Editing a minibinder against eukaryotic translation initiation factor 6

Target, eukaryotic translation initiation factor 6: MSYRIDFEGSSEIGAYMSLTNTYCVIGRSQSNNVLKFLQENVAIPIVETTINSIRSVGSQCRGNRHGLLVPHTITDQEIMHIRNSLPEDVVVRRIEERLNALGNVILCNDHIAIIHGDLDKESEDLIRDVLQVHVYRQNIGQEPLVGTFGALNNQGMLVHPFTSTECQKELSELLEVNVVAGTINGGSQCVGGGVVANDWMCIAGIKTTNVEMAVIEGVFDLTGDQDLEARRRAIVDAIVR

Starting binder: SREAEQFNETADVLMGYRPEDEDRAIELIRRFNLSAAKKRRLIRLVRYGYPANYLINQFYKAVEERLAEEARQ

This is the structural model for those sequences.
Amino acid sequence: MSYRIDFEGSSEIGAYMSLTNTYCVIGRSQSNNVLKFLQENVAIPIVETTINSIRSVGSQCRGNRHGLLVPHTITDQEIMHIRNSLPEDVVVRRIEERLNALGNVILCNDHIAIIHGDLDKESEDLIRDVLQVHVYRQNIGQEPLVGTFGALNNQGMLVHPFTSTECQKELSELLEVNVVAGTINGGSQCVGGGVVANDWMCIAGIKTTNVEMAVIEGVFDLTGDQDLEARRRAIVDAIVR
Amino acid sequence: SREAEQFNETADVLMGYRPEDEDRAIELIRRFNLSAAKKRRLIRLVRYGYPANYLINQFYKAVEERLAEEARQ
Repeated sequence: MSYRIDFEGSSEIGAYMSLTNTYCVIGRSQSNNVLKFLQENVAIPIVETTINSIRSVGSQCRGNRHGLLVPHTITDQEIMHIRNSLPEDVVVRRIEERLNALGNVILCNDHIAIIHGDLDKESEDLIRDVLQVHVYRQNIGQEPLVGTFGALNNQGMLVHPFTSTECQKELSELLEVNVVAGTINGGSQCVGGGVVANDWMCIAGIKTTNVEMAVIEGVFDLTGDQDLEARRRAIVDAIVR
Repeated sequence: SREAEQFNETADVLMGYRPEDEDRAIELIRRFNLSAAKKRRLIRLVRYGYPANYLINQFYKAVEERLAEEARQ
């Protein structure tokens, strides 16, 4: 399932939300349109919040099915709201990191994270423990803001268009996923700011073209099973043979 | 055949999956002819509340992979 939306006029929807396989965190808005859209299209918990009273929660936090890391600037009320809204098995932790736009400096799936090289060792250890992932200090091409210039699920990774084929191969081997270079929002290289994806859904900024969406659906393995009846029939025929 | 009937029953439950179907879906997956690893993965997806269209797609993928493996043997 793939969708194109704006967040109060912004196509940088990755700055305003974080989507995992088991929950979604979204910035508070004056309109219910994005929240209502999510409630109609997903069954996982959706948390509407701010972090340090700022609505760009996608750039401030990063998580996966195991946990959610939030910056030390989060208020006690905000972190408690998040904890109360998420499944009990999702660990929510403050991280004492100077580079506190965590969504920009950490990119992860449920198995592996890549991080900005300047994160301290204590942060690296906390990421490993909370997200239950292997952690590597890795740029996307020359870009250290891995969450801004990449988008990742358990099946694939979209990286900015100037990522060399050598770097794409390195990332593919490291993360054990397919890696594709591309754009979002009609030619933007800030692909992590323009799309959020899990293993069965993506949401892209409203300016994203049909060609860009086709790339996204392919790399994240989101092409819906449009031929479910044909697959069902073929499976049955193969079983009875 | 019994396997085709088991497949269709499991597919029917997953196609219209609702949270009250969880125990039934897990029971059907456990009985189906798949590797232990494939069963564990599918049961985990059911328990974590993945949407019906994802569950059915992953079930079909697991069965297709098994059948392709058997065809090579």

Every structure and binding effect here is a computer prediction, not a measurement.

Trial 1. Ala4Ser/Phe7Met, in the binder's helix 1. Ala4 grazes the target's Val236, Ile239 and Val240, while Phe7 lies against its Arg232, Ile235, Val236 and Ile239. These edits presumably make the binder inferior to the incumbent, here the starting design. No reliable bound structure emerges. Losing the ring or adding a hydroxyl could each weaken packing on this greasy target helix.

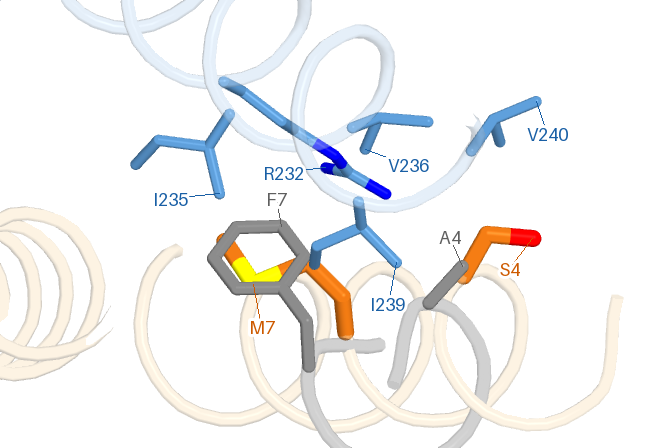
Ala4Ser/Phe7Met by the target's Arg232, Ile235, Val236 and Ile239, with old side chains gray, new ones orange and target residues blue. In every panel, a dashed line is a polar contact in that particular model; the text follows the consensus of the predictions, so the two can differ.

Trial 2. Asn57Ser, in helix 4, where the asparagine hydrogen-bonds to the target's Arg231. The interface is plausibly about as stable as before, so the incumbent stays. Serine still bonds to Arg231 and adds hydrogen bonds to the target's Asp225 and Gly224 backbone. One small polar residue apparently stands in for another.

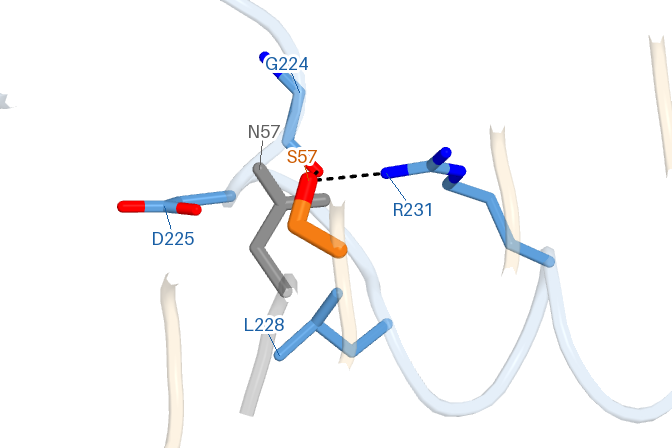
Asn57Ser near the target's Gly224, Asp225 and Arg231.

Trial 3. Asn8Pro/Leu67Glu. Asn8, in helix 1, hydrogen-bonds to the target's Arg232, and Leu67, in helix 4, covers its Ile235 and Ile239. Against the incumbent, this pair likely loses badly on binding. The model cannot place the binder with confidence. Both edits are suspect: proline disrupts helices, and glutamate brings charge to a hydrophobic patch.

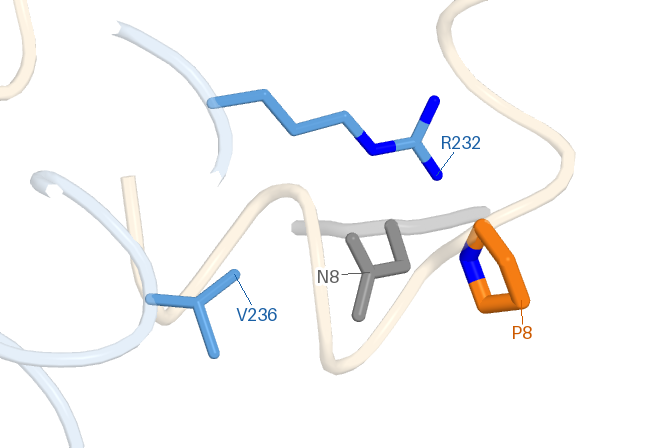
Asn8Pro overlaid on the incumbent's pose, by the target's Arg232 and Val236.

Trial 4. Ser1His/Asn8Leu/Tyr50Ala. The terminal Ser1 brushes the target's Ile239 and Val240, Asn8 bonds to its Arg232, and the loop residue Tyr50 contacts its Asn21 and Trp200. I'd call this a predicted winner, and it becomes the incumbent. His1 rests on Val240, Leu8 on the target's Arg232 and Val236, and Ala50 still meets Trp200. Elsewhere, the binder's Arg41 and Tyr54 engage the target's Asp221, and Asn57 bonds to the target's Thr223 backbone. Better nonpolar packing may outweigh the lost hydrogen bonds, but no single edit can take the credit.

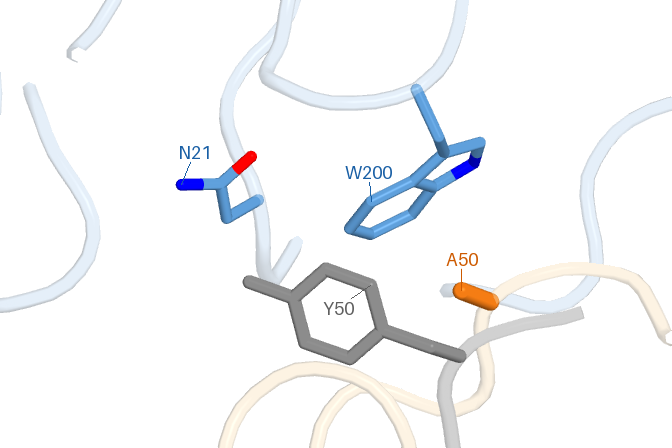
Tyr50Ala beside the target's Asn21 and Trp200.

Trial 5. Asp12Ala/Asn57Arg/Lys61Leu. Asp12, in helix 1, forms a salt bridge with the target's Arg232, and Lys61, in helix 4, with its Asp221. Asn57 bonds to the target's Thr223 and Arg231. For binding, the result is presumably inferior to the incumbent. Both salt bridges vanish and the binder shifts. Arg57 takes over Asp221, while the binder's Arg41 loses that partner and ends up near the target's like-charged Arg65. The new pairing probably cannot repay those losses.

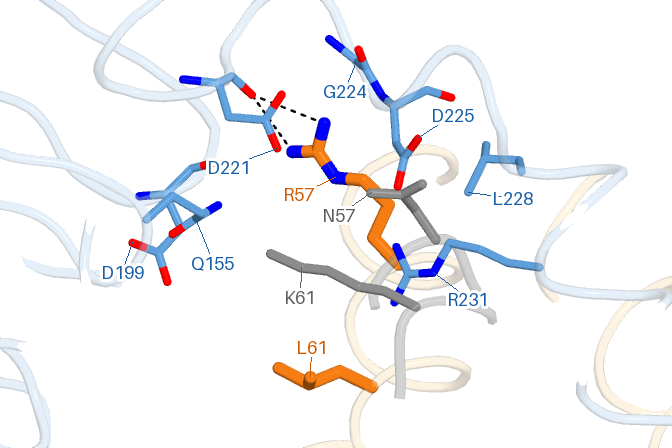
Asn57Arg/Lys61Leu among the target's Asp199, Asp221, Asp225 and Arg231.

Trial 6. Phe7Trp/Arg41Phe/Ala50Leu. Phe7 sits on the target's hydrophobic helix, Arg41 in helix 3 contacts the target's Gln155 and Asp221, and Ala50 touches its Trp200. The interface is plausibly far less stable, and no trustworthy pose is found. Phenylalanine cannot keep the Asp221 salt bridge, and the other two larger side chains may fit poorly.

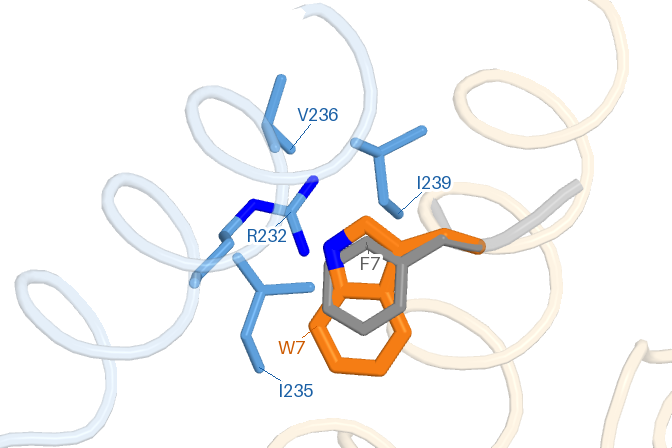
Phe7Trp overlaid on the incumbent's pose, by the target's Arg232, Ile235, Val236 and Ile239.

Trial 7. Pro51Ile, in the loop before helix 4, where proline lies against the target's Trp200. This likely loses to the incumbent by a wide margin, with no dependable docking left. Isoleucine is hydrophobic too, so I suspect what matters is proline's compact ring or its hold on the loop's shape.

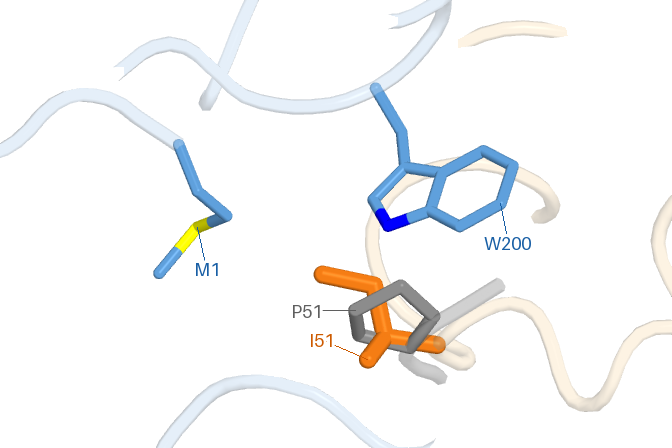
Pro51Ile overlaid on the incumbent's pose, near the target's Met1 and Trp200.

Trial 8. Phe7Val/Tyr60Trp/Leu67Asn. All three face the same target helix: Phe7 spans Arg232 to Ile239, Tyr60 covers Leu228, Arg231, Arg232 and Ile235, and Leu67 meets Ile239. I'd expect a heavy loser for binding. The complex cannot be modelled convincingly. Shrinking one side chain, enlarging another and making the third polar probably spoils the fit.

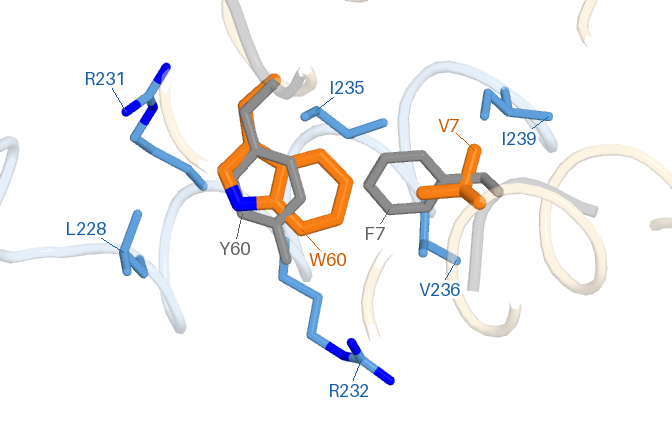
Phe7Val/Tyr60Trp overlaid on the incumbent's pose, along the target's Leu228, Arg231, Ile235 and Ile239.

Trial 9. Asn57Ser/Val63Ala, both in helix 4. Asn57 bonds to the target's Thr223 backbone and Arg231, and Val63 only skims its Ile235. The pair presumably makes the binder superior to the incumbent, and both edits are kept. Ser57 holds Arg231 through side chain and backbone, and Ala63 settles against Ile235. Smaller residues may let the helices sit closer. Asn57Ser alone was neutral in trial 2, but in a different background, so the credit stays unassigned.

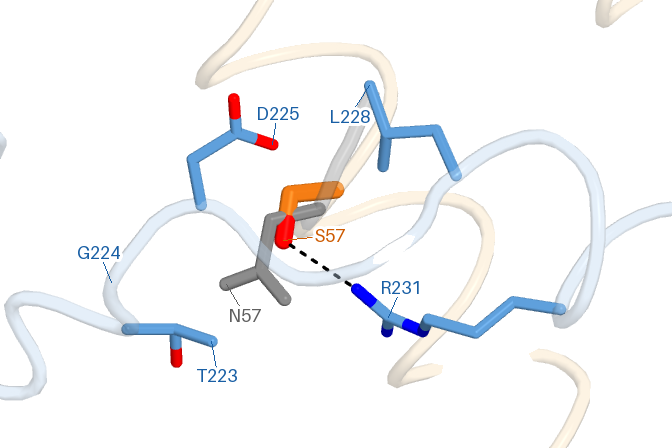
Asn57Ser near the target's Thr223, Gly224 and Arg231.

Trial 10. Tyr54Thr/Tyr60Val, also in helix 4. Tyr54 bonds to the backbone of the target's Asp199 and Asp221 and leans on its Asp199, Trp200 and Leu222. Tyr60 covers the target helix from Leu228 to Ile235. The interface is plausibly less stable. Thr54 retains only Trp200, Val60 misses the target's Arg232, and the binder's Ile56 loses Leu228. These short side chains seem to lack the tyrosines' reach.

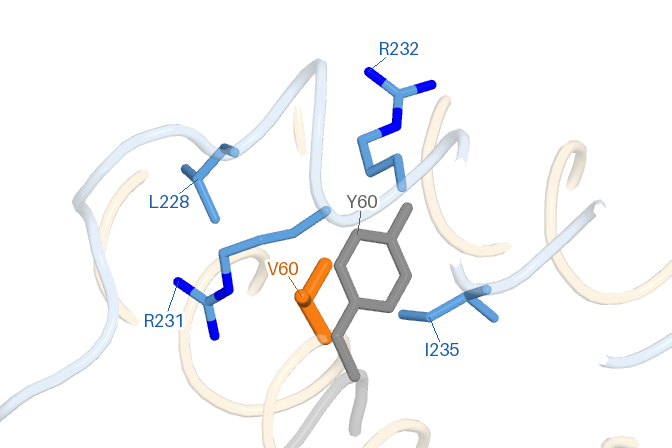
Tyr60Val against the target's Leu228, Arg231, Arg232 and Ile235.

Trial 11. Tyr48Asp, in helix 3. The tyrosine rests on the target's Asn21 and Arg65 and hydrogen-bonds to its Asp110 and Asn154. This edit likely wins on binding by a large margin and becomes the incumbent. Asp48 forms a salt bridge with Arg65, hydrogen-bonds to Asn21 and touches the target's Thr22 and Trp200. Pairing with the arginine probably more than offsets sitting near the negative Asp110.

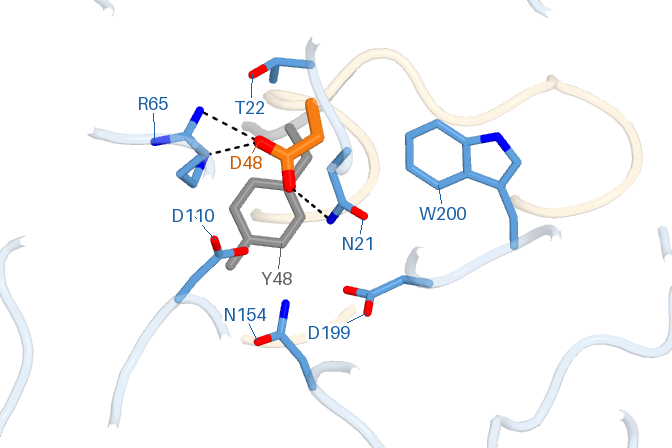
Tyr48Asp among the target's Asn21, Thr22, Arg65 and Asp110.

Trial 12. Ser57Asp, where serine hydrogen-bonds to the target's Arg231. I'd call this neutral for predicted binding, and serine stays. Aspartate makes a salt bridge with Arg231 and touches the target's Gly224, while the binder's Tyr54 loses the target's Leu222. The binder's Glu64 already pairs with Arg231, so another acid may add little.

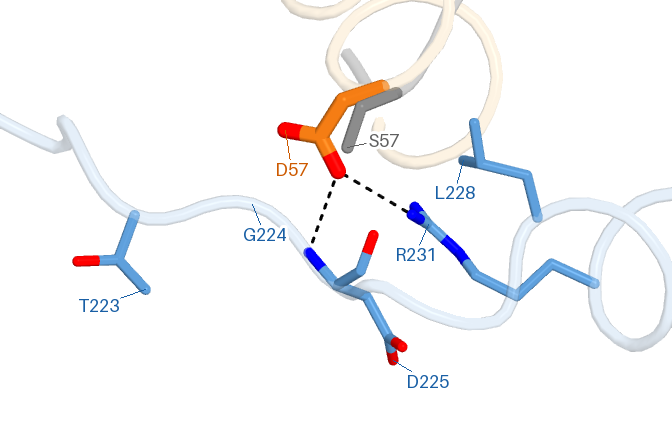
Ser57Asp near the target's Gly224, Asp225 and Arg231.

Trial 13. Arg44Val/Asp48Pro, in helix 3. Arg44 hydrogen-bonds to the target's His111, and Asp48 engages its Asn21 and Arg65. The binder is presumably far inferior to the incumbent, and its placement becomes uncertain. Neither new side chain can make those polar bonds, and proline may also distort the helix.

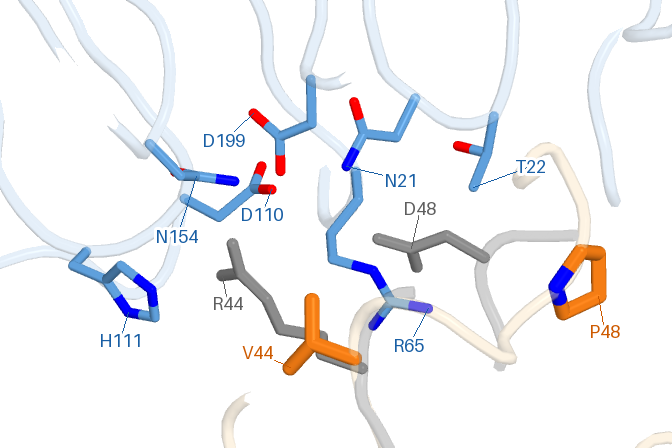
Arg44Val/Asp48Pro overlaid on the incumbent's pose, by the target's Asn21, Arg65 and His111.

Trial 14. Ala50Ile, at the loop position touching the target's Trp200. The interface is plausibly much less stable, with no credible bound arrangement. Size alone is a poor explanation, since the starting design docks with tyrosine here. Isoleucine's branching near the backbone may not suit this loop.

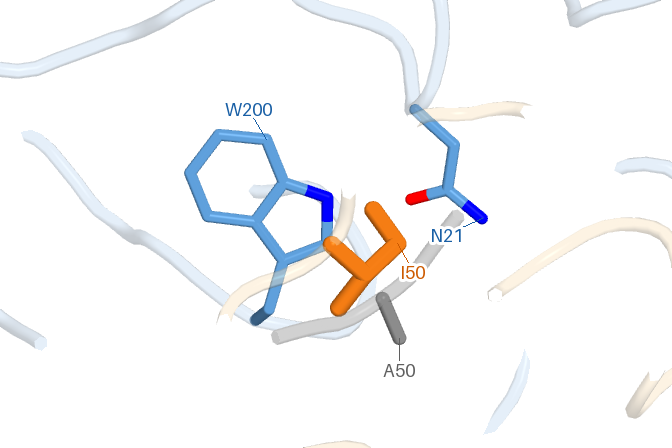
Ala50Ile beside the target's Asn21 and Trp200.

Trial 15. Arg44Phe, where arginine hydrogen-bonds to the target's His111. This likely ties with the incumbent, so arginine stays. The ring instead lies against the target's Arg65 and Asp110. Packing seems to compensate for the lost bond, which suggests the His111 contact is replaceable.

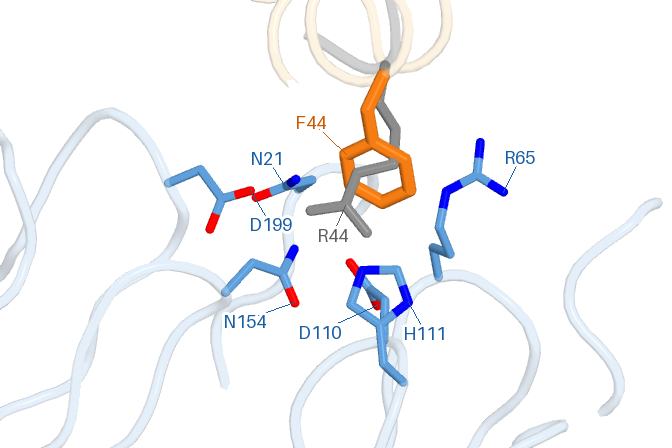
Arg44Phe near the target's Arg65, Asp110 and His111.

Trial 16. Glu3Asp/Ile56Trp/Ala63Gly. Glu3, in helix 1, touches the target's Ile239, while Ile56 and Ala63, in helix 4, touch its Leu228 and Ile235. I'd call this a big predicted loser. Trp56 still meets Leu228, but Asp3 and Gly63 lose steady contact, and the binder's His1 and Phe7 give up packing. Tryptophan may wedge the helices apart, and the shortened side chains may leave gaps.

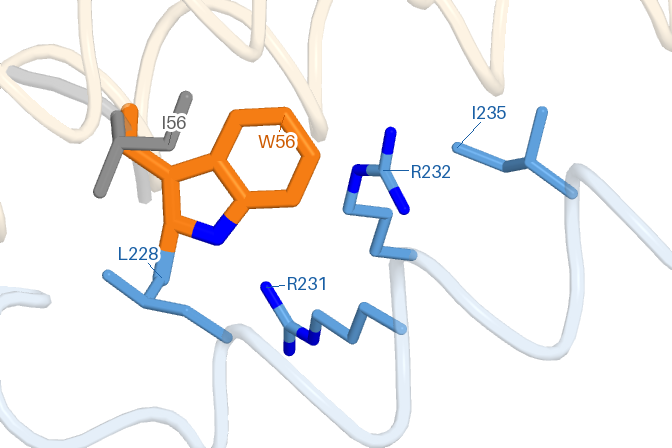
Ile56Trp by the target's Leu228, Arg231, Arg232 and Ile235.

Trial 17. Ala4Ser/Ser57Ile/Glu64Arg. Ala4 lightly touches the target's Val236, Ile239 and Val240. Ser57 hydrogen-bonds to the target's Arg231, and Glu64, in helix 4, forms a salt bridge with it. The result presumably binds far worse than the incumbent. Ser4 changes little, Ile57 touches only the target's Gly224, and Arg64 puts positive charge beside Arg231. Replacing that arginine's partners with repulsion is the probable cause.

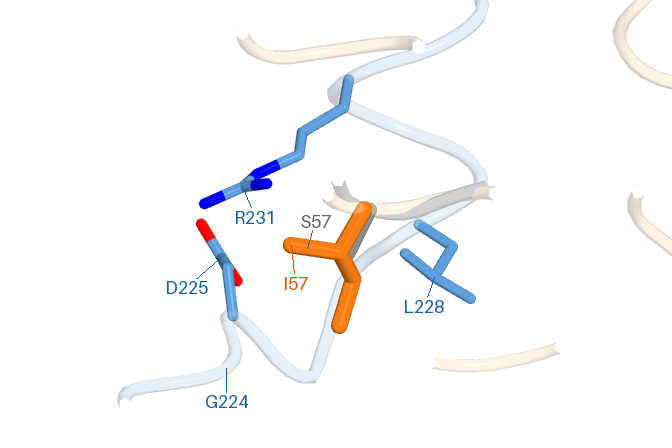
Ser57Ile near the target's Gly224, Asp225 and Arg231.

Trial 18. His1Phe/Gln58Lys. His1 rests on the target's Val240, and Gln58, in helix 4, just reaches its Asp221 and Thr223. The interface is plausibly less stable. Lys58 gains a salt bridge to Asp221 and a bond to the Thr223 backbone, but Phe1 hardly meets Val240 and the binder's Arg41 loses its hydrogen bond to the target's Gln155. The contacts don't clearly explain the loss, though Asp221 already has positive partners.

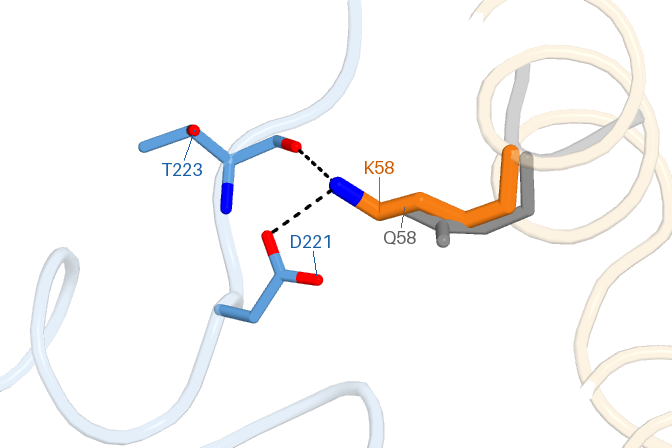
Gln58Lys beside the target's Asp221 and Thr223.

The best design carries Ser1His/Asn8Leu/Tyr48Asp/Tyr50Ala/Asn57Ser/Val63Ala and is predicted to bind far better than the start, with a confidently modelled interface.

Final binder: HREAEQFLETADVLMGYRPEDEDRAIELIRRFNLSAAKKRRLIRLVRDGAPANYLISQFYKAAEERLAEEARQ

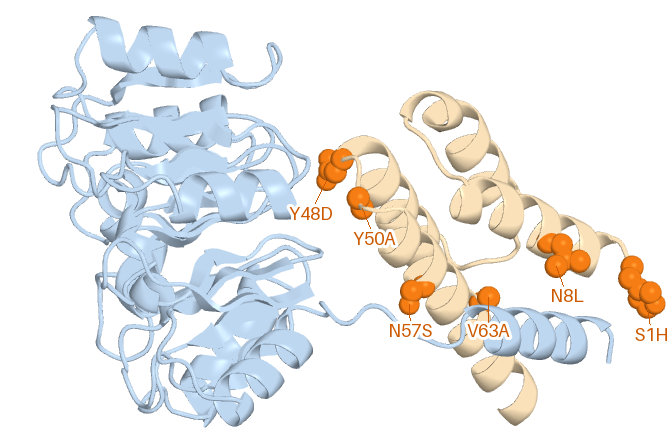
The final complex, with the target pale blue, the binder pale orange and side chains that differ from the start as orange spheres.

The predictions favor close nonpolar packing along the target helix from Leu228 to Val240, supplied by the binder's Phe7, Leu8, Ile56, Tyr60, Ala63 and Leu67. Around the target's Trp200 they favor the binder's Ala50 and Pro51, with Tyr54 reaching the neighboring target backbone.

They also favor matched charges: binder Asp48 for target Arg65, the clearest single gain, then Asp12 for target Arg232, Glu64 for target Arg231, and Arg41 and Lys61 for target Asp221. Binder position 57 suits a small polar residue that bonds to Arg231, while 44 accepts arginine or phenylalanine.

The clearest things to avoid are isoleucine at binder positions 50 and 51. Combined edits also argue, less directly, against replacing Phe7, shortening the interface tyrosines in helix 4, putting proline in helices or polar residues at 67, and placing positive charge at 64. Extra salt bridges to target residues that already have a partner bring no predicted gain in these trials.